# Side-chain substitutions in a nanobody designed against calmodulin

The target is fungal calmodulin.

Target sequence: MASANYREAFALFDKRGTQRVQKESLGDLLRACGQNPTLAEIKELELNAGAEFDFETFSKILNRPGGFRDPGEPGEYCRGFQVFDKDMTGFIGVGQLRYILTNLGEKMSDDEVDELLKAVNVSSGEINYIDLVNTVLAN

Starting nanobody, numbered sequentially rather than by an antibody scheme: EVQLVESGGGLVQPGRSLTLSCAASGFIFSNYIMGWYRQAPGKQRELVAAILFDLPKYADSVKGRFTISRDNAKNSIYLQMNSLRPEDTALYYCAARHLYSRDGVYWGQGTQVTVSS

Backbone model:
């Protein structure tokens, strides 16, 4: 992929024209460049980037090992979770997730669900089920 | 700059059809949940349809009449609106949310649909 596209994306997120992007935009910038970092990964990358970062710093983050993974085929696996996502936000409650995993499809034990939840980011009692599916497909 | 540009709105008679289009730029289109919202005068903005990958979801008031589709090659979504009713009159907005983002939705400027005899 041509580096000019990444500089153009960076420039679009540099809303102040300072040649710097705020750390709060790092995740959206990575996603605009074709990456799908997990929410936990974004938080870690923000710590390494500092309060704001220039393109050289962004380029190092962009080219990190494992940054450009191939998108899986998550749509079929997301179908069951999407039914419970009434506002189409990509998130469902952890209780809904547990219900789906323990009662529908290939049933998991509560202990297996607990182990799965350790591998993904849970925020405010909710989980991004697209992130979950991608995590499972990567294993 | 992220841009979402709606088109295809207009004045139509009840029972007729319209197709709305939304062209997106400034982000990797396939990494976003795309959707259509509408806001009628005096009402709150409401979800009309959204599409996650190839999985659509519709508001109950439009099921069976409206169809959302997406074309990743053209960075576009469409809303086919059949059997239009006066109650469908609203400003229709294209929206984009990243697959993993809890915060923030990108919005278009909107395209007006008016259904009147």
């Amino acid at each position: 992929m041509a580096s000019a596209n990444y500089r153009e994306a960076f420039a679009l997120f540099d809303k102040r024209g300072t040649q710097r992007v705020q750390k709060e935009s790092l995740g959206d910038l990575l996603r605009a460049c074709g990456q799908n970092p997990t929410l936990a990964e974004i938080k870690e990358l923000e710590l390494n980037a500092g309060a704001e970062f220039d393109f050289e710093t962004f380029s190092k983050i962009l080219n990190r090992p494992g940054g450009f993974r191939d998108p899986g085929e998550p749509g079929e696996y997301c179908r069951g979770f999407q039914v419970f996502d009434k506002d189409m936000t990509g998130f469902i409650g952890v209780g809904q997730l547990r219900y789906i995993l323990t009662n529908l499809g290939e049933k998991m034990s509560d202990d297996e669900v607990d182990e799965l939840l350790k591998a993904v980011n849970v925020s405010s009692g909710e989980i991004n089920y697209i992130d979950l599916v991608n995590t499972v497909l990567a294993n | 700059e992220v841009q979402l540009v709606e088109s295809g709105g207009g004045l139509v008679q009840p029972g007729r059809s319209l197709t709305l289009s939304c062209a997106a730029s400034g982000f990797i289109f396939s990494n976003y949940i795309m959707g259509w919202y509408r806001q009628a005068p005096g009402k709150q903005r409401e979800l009309v349809a959204a599409i996650l990958f190839d999985l659509p979801k519709y508001a109950d008031s439009v099921k069976g009449r409206f169809t959302i589709s997406r074309d990743n090659a053209k960075n576009s979504i469409y809303l086919q609106m059949n059997s239009l009713r006066p109650e469908d009159t609203a400003l229709y907005y294209c929206a984009a949310r990243h697959l993993y983002s809890r915060d923030g939705v990108y919005w278009g400027q909107g395209t007006q649909v008016t259904v009147s005899s």

All structures and effects on binding described here are computed predictions, not laboratory measurements.

## 1. Y100T

The prediction suggests that Y100T leaves affinity about where it was. In CDR3, Y100 lies against target N36, P37, N128, I130 and D131 and hydrogen-bonds to N134. Threonine gives up N36, P37 and N134, and the binder loses some contacts elsewhere, but a new hydrogen bond to target R31 may compensate. The starting sequence remains the working design.

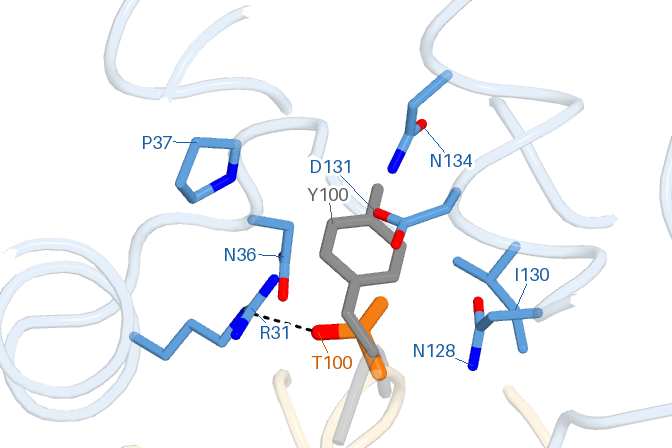
Y100T, with the old side chain in gray, the new in orange, and target residues including R31, I130 and N134 in blue. Only one of the repeated predictions is pictured each time, with dashes for its possible hydrogen bonds; the text goes by what most predictions agree on, which may be fewer bonds.

## 2. L99M

Introduced into the working design, L99M produces a predicted gain in binding. At this CDR3 position, both residues touch target I130 and form a backbone hydrogen bond to N128. The pose shifts, however: binder I28 reaches target F13, binder N31 meets target R31, and binder H98 hydrogen-bonds to target D28. These additions may outweigh CDR2 contacts lost with target M88 and Q82. L99M is carried forward.

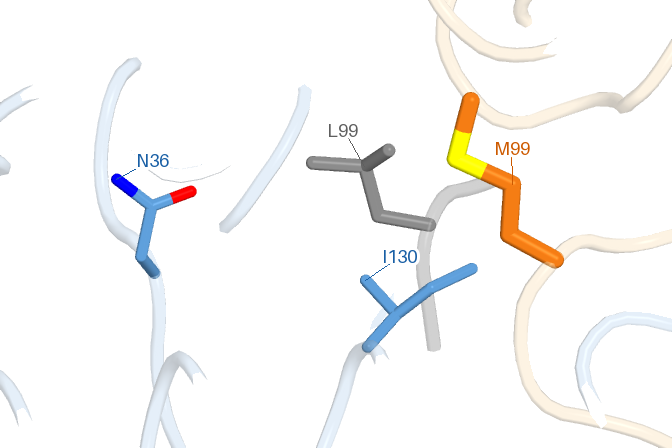
L99M beside target N36 and I130.

## 3. N31E

Following N31E, the modelled complex is about equally stable. The CDR1 glutamate still rests on target R31 and adds a hydrogen bond to the backbone of A32, but it brings a negative charge near target D28. The bond and the repulsion plausibly cancel, and the substitution is not kept.

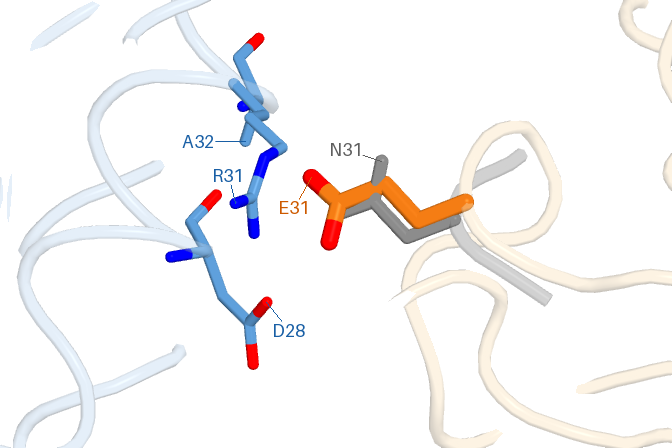
N31E with target D28, R31 and A32.

## 4. Y100H/R102Q

It would seem from the model that Y100H/R102Q lowers affinity. Histidine keeps contact with target R31 and I130 but hydrogen-bonds to D131 in place of N134. Further along CDR3, glutamine stays against target F91 while losing the arginine's salt bridge to E126 and its hydrogen bond to the S123 backbone. Either change could account for the loss, and neither is retained.

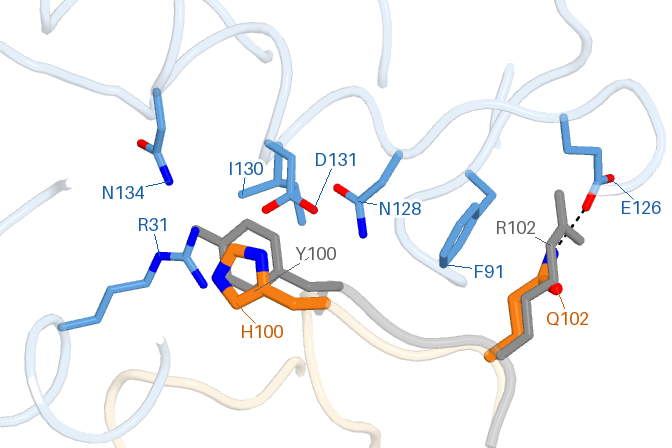
Y100H/R102Q among target residues including F91, E126, D131 and N134.

## 5. L52A

In the working design, L52A produces a large loss in predicted binding. This CDR2 leucine sits against target Y129 and I130, a hydrophobic surface that alanine is probably too short to cover. The variant cannot be placed reliably on the target, so its contacts are unknown. Leucine stays.

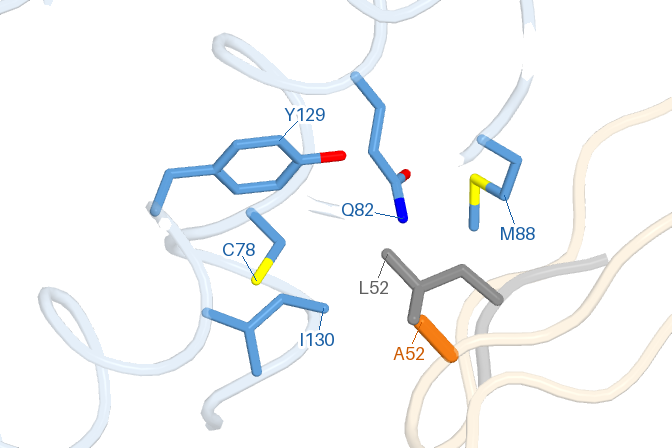
The L52A site, with target residues including Y129 and I130.

## 6. L55E

After L55E, the computed stability of the complex is essentially unchanged. In CDR2, L55 contacts target G75, C78, R79 and Q82. Glutamate keeps G75 and forms a salt bridge with R79, while binder L52 takes up C78 and Q82 and framework Y37 bonds to the backbone of target D87. The exchange appears even, and the working design is unaltered.

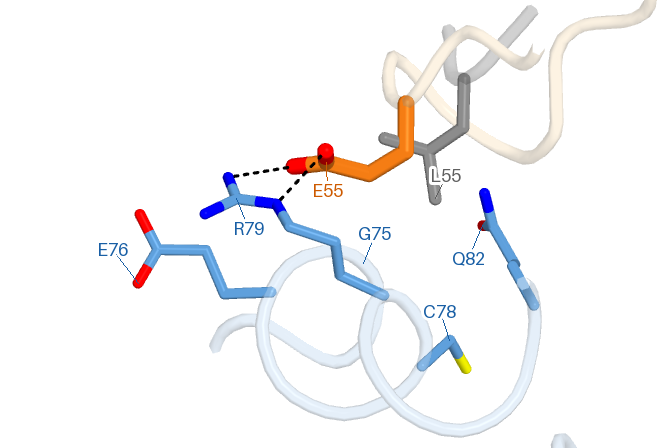
L55E near target G75, E76, C78, R79 and Q82.

## 7. N31L/L55N

N31L/L55N is predicted to leave affinity much higher. In CDR1, leucine lies against target D28 as well as R31, adding contact without adding charge. In CDR2, asparagine hydrogen-bonds to target R79 and the G75 backbone while preserving its own backbone bond to Q82. Binder P56 also regains a backbone bond to target Q82.

Broader packing at one site and better polar pairing at the other could both contribute, but neither substitution is tested alone. Both join L99M in the working design.

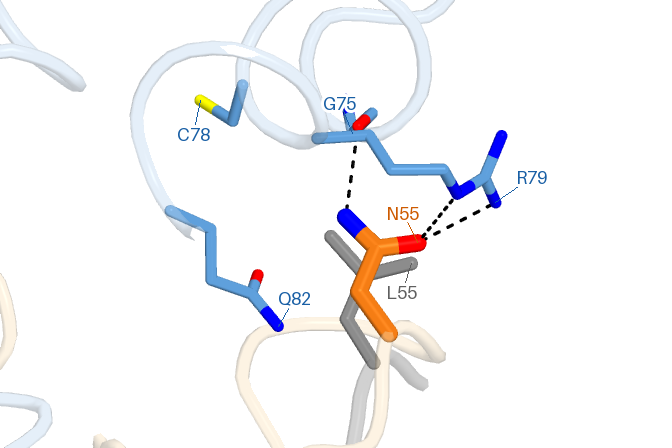
L55N with target G75, C78, R79 and Q82.

## 8. A50V/K57Y

Introduced together, A50V/K57Y produce a loss in modelled binding. Both CDR2 positions still touch target M88, but tyrosine lacks the hydrogen bonds that lysine makes to the backbone of target Q82, V83 and D85. A lysine ammonium group suits a cluster of carbonyl oxygens, so its removal is a likely cause, although the bulkier valine may contribute. The pair is set aside.

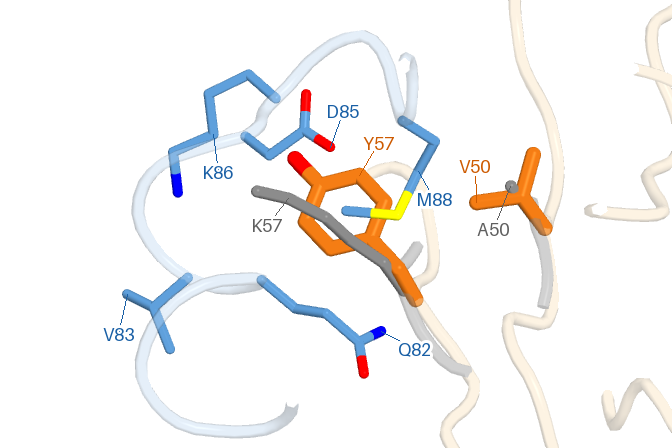
A50V/K57Y beside target Q82, V83, D85, K86 and M88.

## 9. Y100A

Following Y100A, the complex is predicted to be far less stable. In the working design, the tyrosine spans target R31, I130 and D131 and hydrogen-bonds to N134, whereas alanine only grazes R31 and N128. Threonine may have been tolerated because it kept some packing and supplied its own hydrogen bond, though it was tested before the pose shifted. Tyrosine is retained.

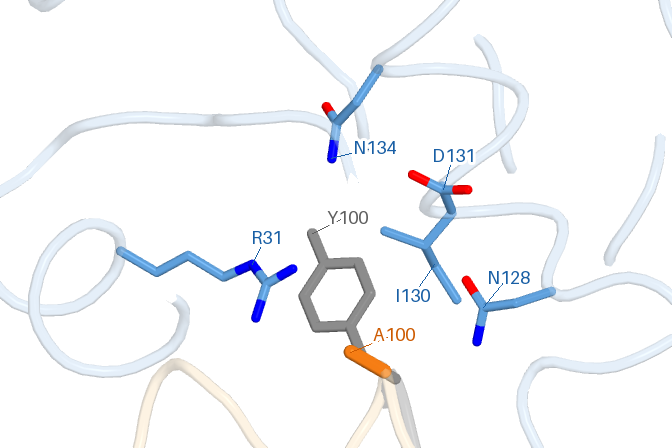
Y100A with target R31, N128, I130, D131 and N134.

## 10. Y100H

On its own, Y100H appears to leave computed affinity lower. Histidine again holds target R31 and I130 and exchanges the N134 hydrogen bond for one to D131. Its ring may preserve enough packing to make the loss milder than with alanine. The earlier Y100H/R102Q result therefore need not reflect any cost of R102Q. The variant is not adopted.

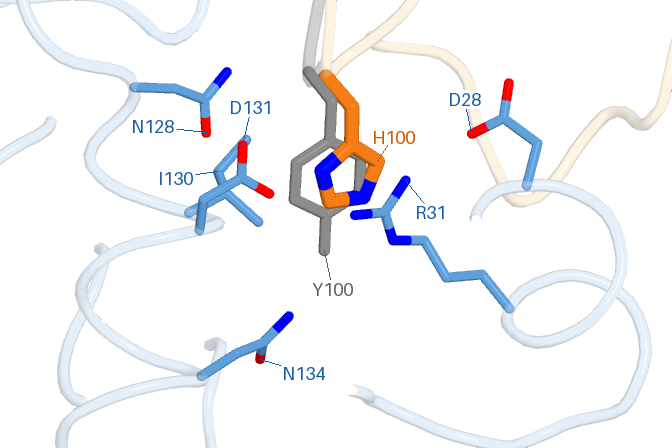
Y100H among target residues including R31, I130, D131 and N134.

## 11. L31D/N55L

Placed in the working design, L31D/N55L produces a large predicted loss in binding. Aspartate sets a negative charge beside target D28, while the return to leucine removes the hydrogen bonds to target G75 and R79. Binder P56 also loses its bond to target Q82. Since glutamate at binder position 31 was tolerated earlier, repulsion alone is a doubtful explanation, and undoing the N31L/L55N pair probably matters too. Neither substitution is kept.

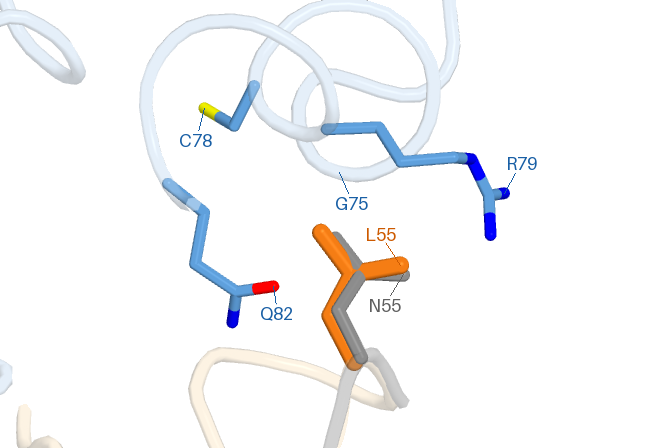
N55L with target G75, C78, R79 and Q82.

## 12. F53H

With F53H, the modelled complex is much less stable. The CDR2 phenylalanine rests against target G75 and I130, where a smaller, more polar ring is presumably a poorer match. No dependable arrangement emerges for the variant, so this reading relies on the old contacts alone. Phenylalanine stays.

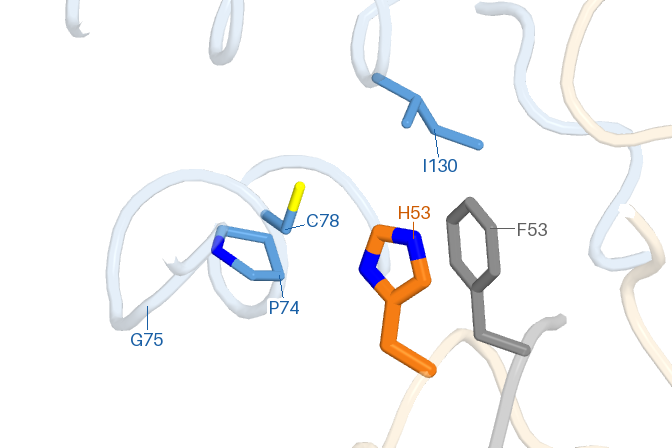
The F53H site, with target P74, G75, C78 and I130.

## 13. I33V/K57G

The model suggests that I33V/K57G leaves affinity far lower. Binder I33 in CDR1 and K57 in CDR2 both contact target M88, and the lysine also bonds to the nearby target backbone. With both shortened, the nanobody adopts a different pose, in which valine meets target E44 and glycine merely brushes target L47 and N48. The original anchorage seems lost, though the share of each substitution is unknown. The pair is discarded.

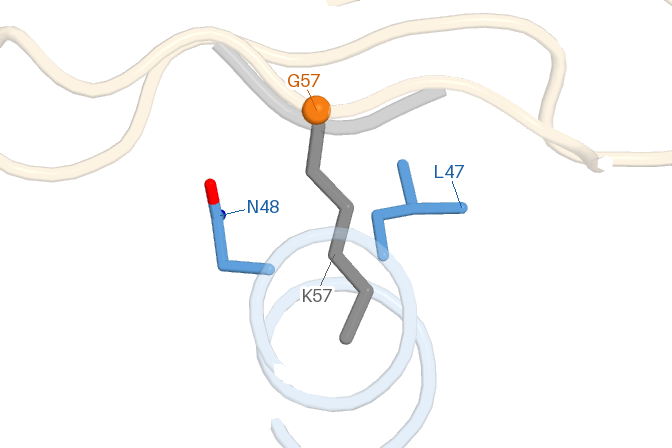
K57G near target L47 and N48, with the old binder laid onto the new pose.

## 14. L52I/R97S

Introduced into the working design, L52I/R97S produces a steep fall in expected binding. Isoleucine branches closer to the backbone than leucine and may fit less well against target Y129 and I130. In CDR3, serine may be too short to reach target T89 as arginine does. The variant's placement is too uncertain to confirm either idea, and both original residues remain.

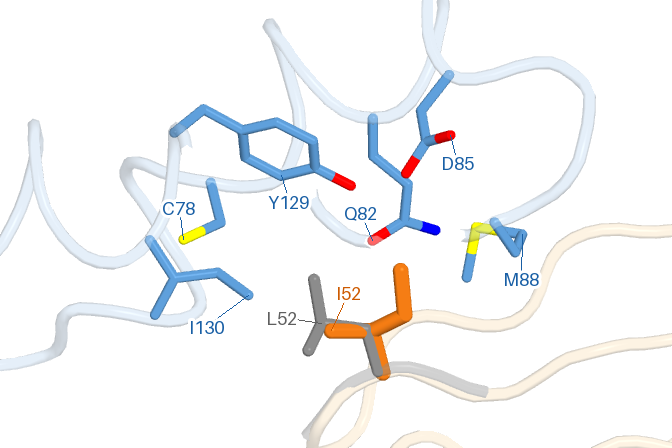
L52I laid onto the earlier design's pose, with target residues including M88, Y129 and I130.

## 15. I51Y/Y100R

Following I51Y/Y100R, the predicted complex is far less stable. Position 51 in CDR2 hardly reaches target M88 with either residue. Arginine at position 100 gains a salt bridge to target D131 and a hydrogen bond to N36, but loses the bond to N134 and approaches the positively charged R31. Binder I28 and L31 also change partners on the target. Repulsion is a plausible cause, although tyrosine at position 51 could disturb the nanobody itself. Neither change is carried forward.

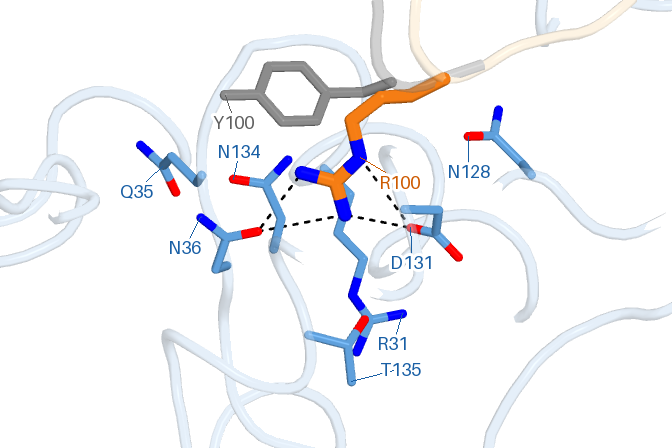
Y100R with target residues including R31, N36 and D131, the old binder laid onto the new pose.

## 16. I33N

It would seem that I33N leaves predicted affinity much lower. Isoleucine lies against target M88, whereas asparagine finds no consistent partner. CDR2 contacts also rearrange, with binder L52 leaving target I130 and picking up M88. This single substitution suggests that the methionine needs a nonpolar partner at position 33, and isoleucine is kept.

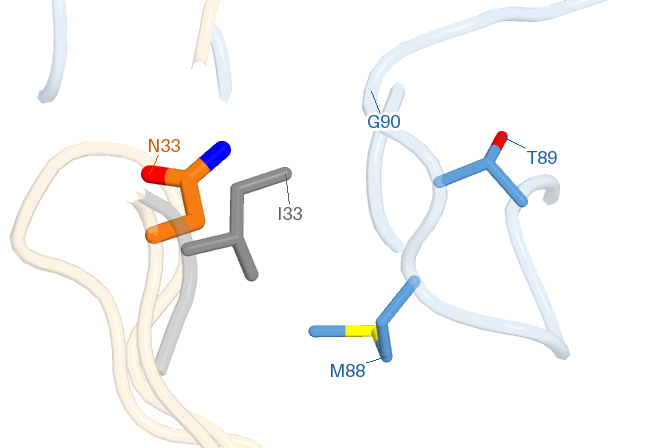
I33N beside target M88, T89 and G90.

## 17. S101D

In the working design, S101D produces no net change in computed binding. The CDR3 serine only skims target F91, and aspartate makes no lasting contact, so the position probably contributes little to the interface. The substitution is not adopted.

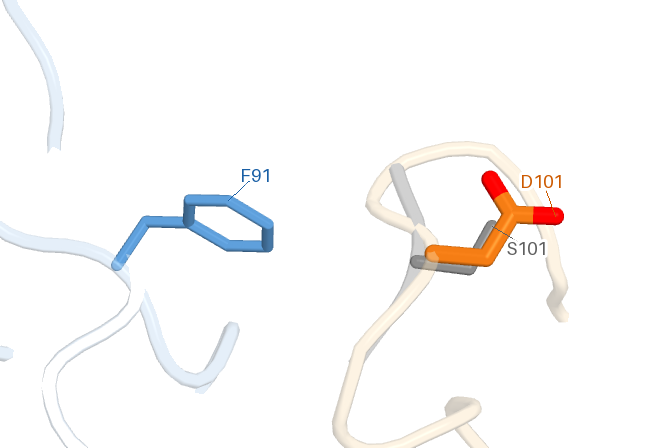
S101D near target F91.

## The resulting design and what the predictions favor

The best design overall is variant 7, which carries N31L/L55N/L99M. Its interface is modelled with confidence, and it is predicted to bind far better than the starting nanobody.

Final sequence: EVQLVESGGGLVQPGRSLTLSCAASGFIFSLYIMGWYRQAPGKQRELVAAILFDNPKYADSVKGRFTISRDNAKNSIYLQMNSLRPEDTALYYCAARHMYSRDGVYWGQGTQVTVSS

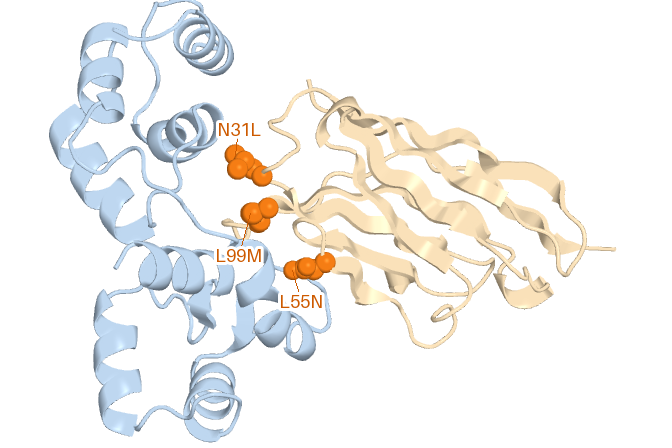
The whole final complex, with the target in pale blue, the binder in pale orange and side chains that differ from the start as orange spheres.

The predictions favor a hydrophobic center, with binder I33 against target M88, and binder L52 and F53 around target I130. Methionine is preferred to leucine at binder position 99, apparently through a shift in pose. Position 100 is best served in this pose by tyrosine, which combines broad packing with a hydrogen bond to target N134.

Around that center, the favored design pairs leucine at binder position 31, beside target D28 and R31, with asparagine at position 55, bonded to target G75 and R79. It keeps lysine at position 57 for the target backbone at Q82, V83 and D85, although this evidence comes from double substitutions. Binder R97 and R102 contact target T89 and E126 respectively, but their individual value is unresolved.

The predictions argue against shrinking the central hydrophobic residues or making them polar. Added charge brings no predicted gain: it is roughly neutral in N31E, L55E and S101D, and it accompanies large losses in the double variants that put aspartate near target D28 or arginine near target R31.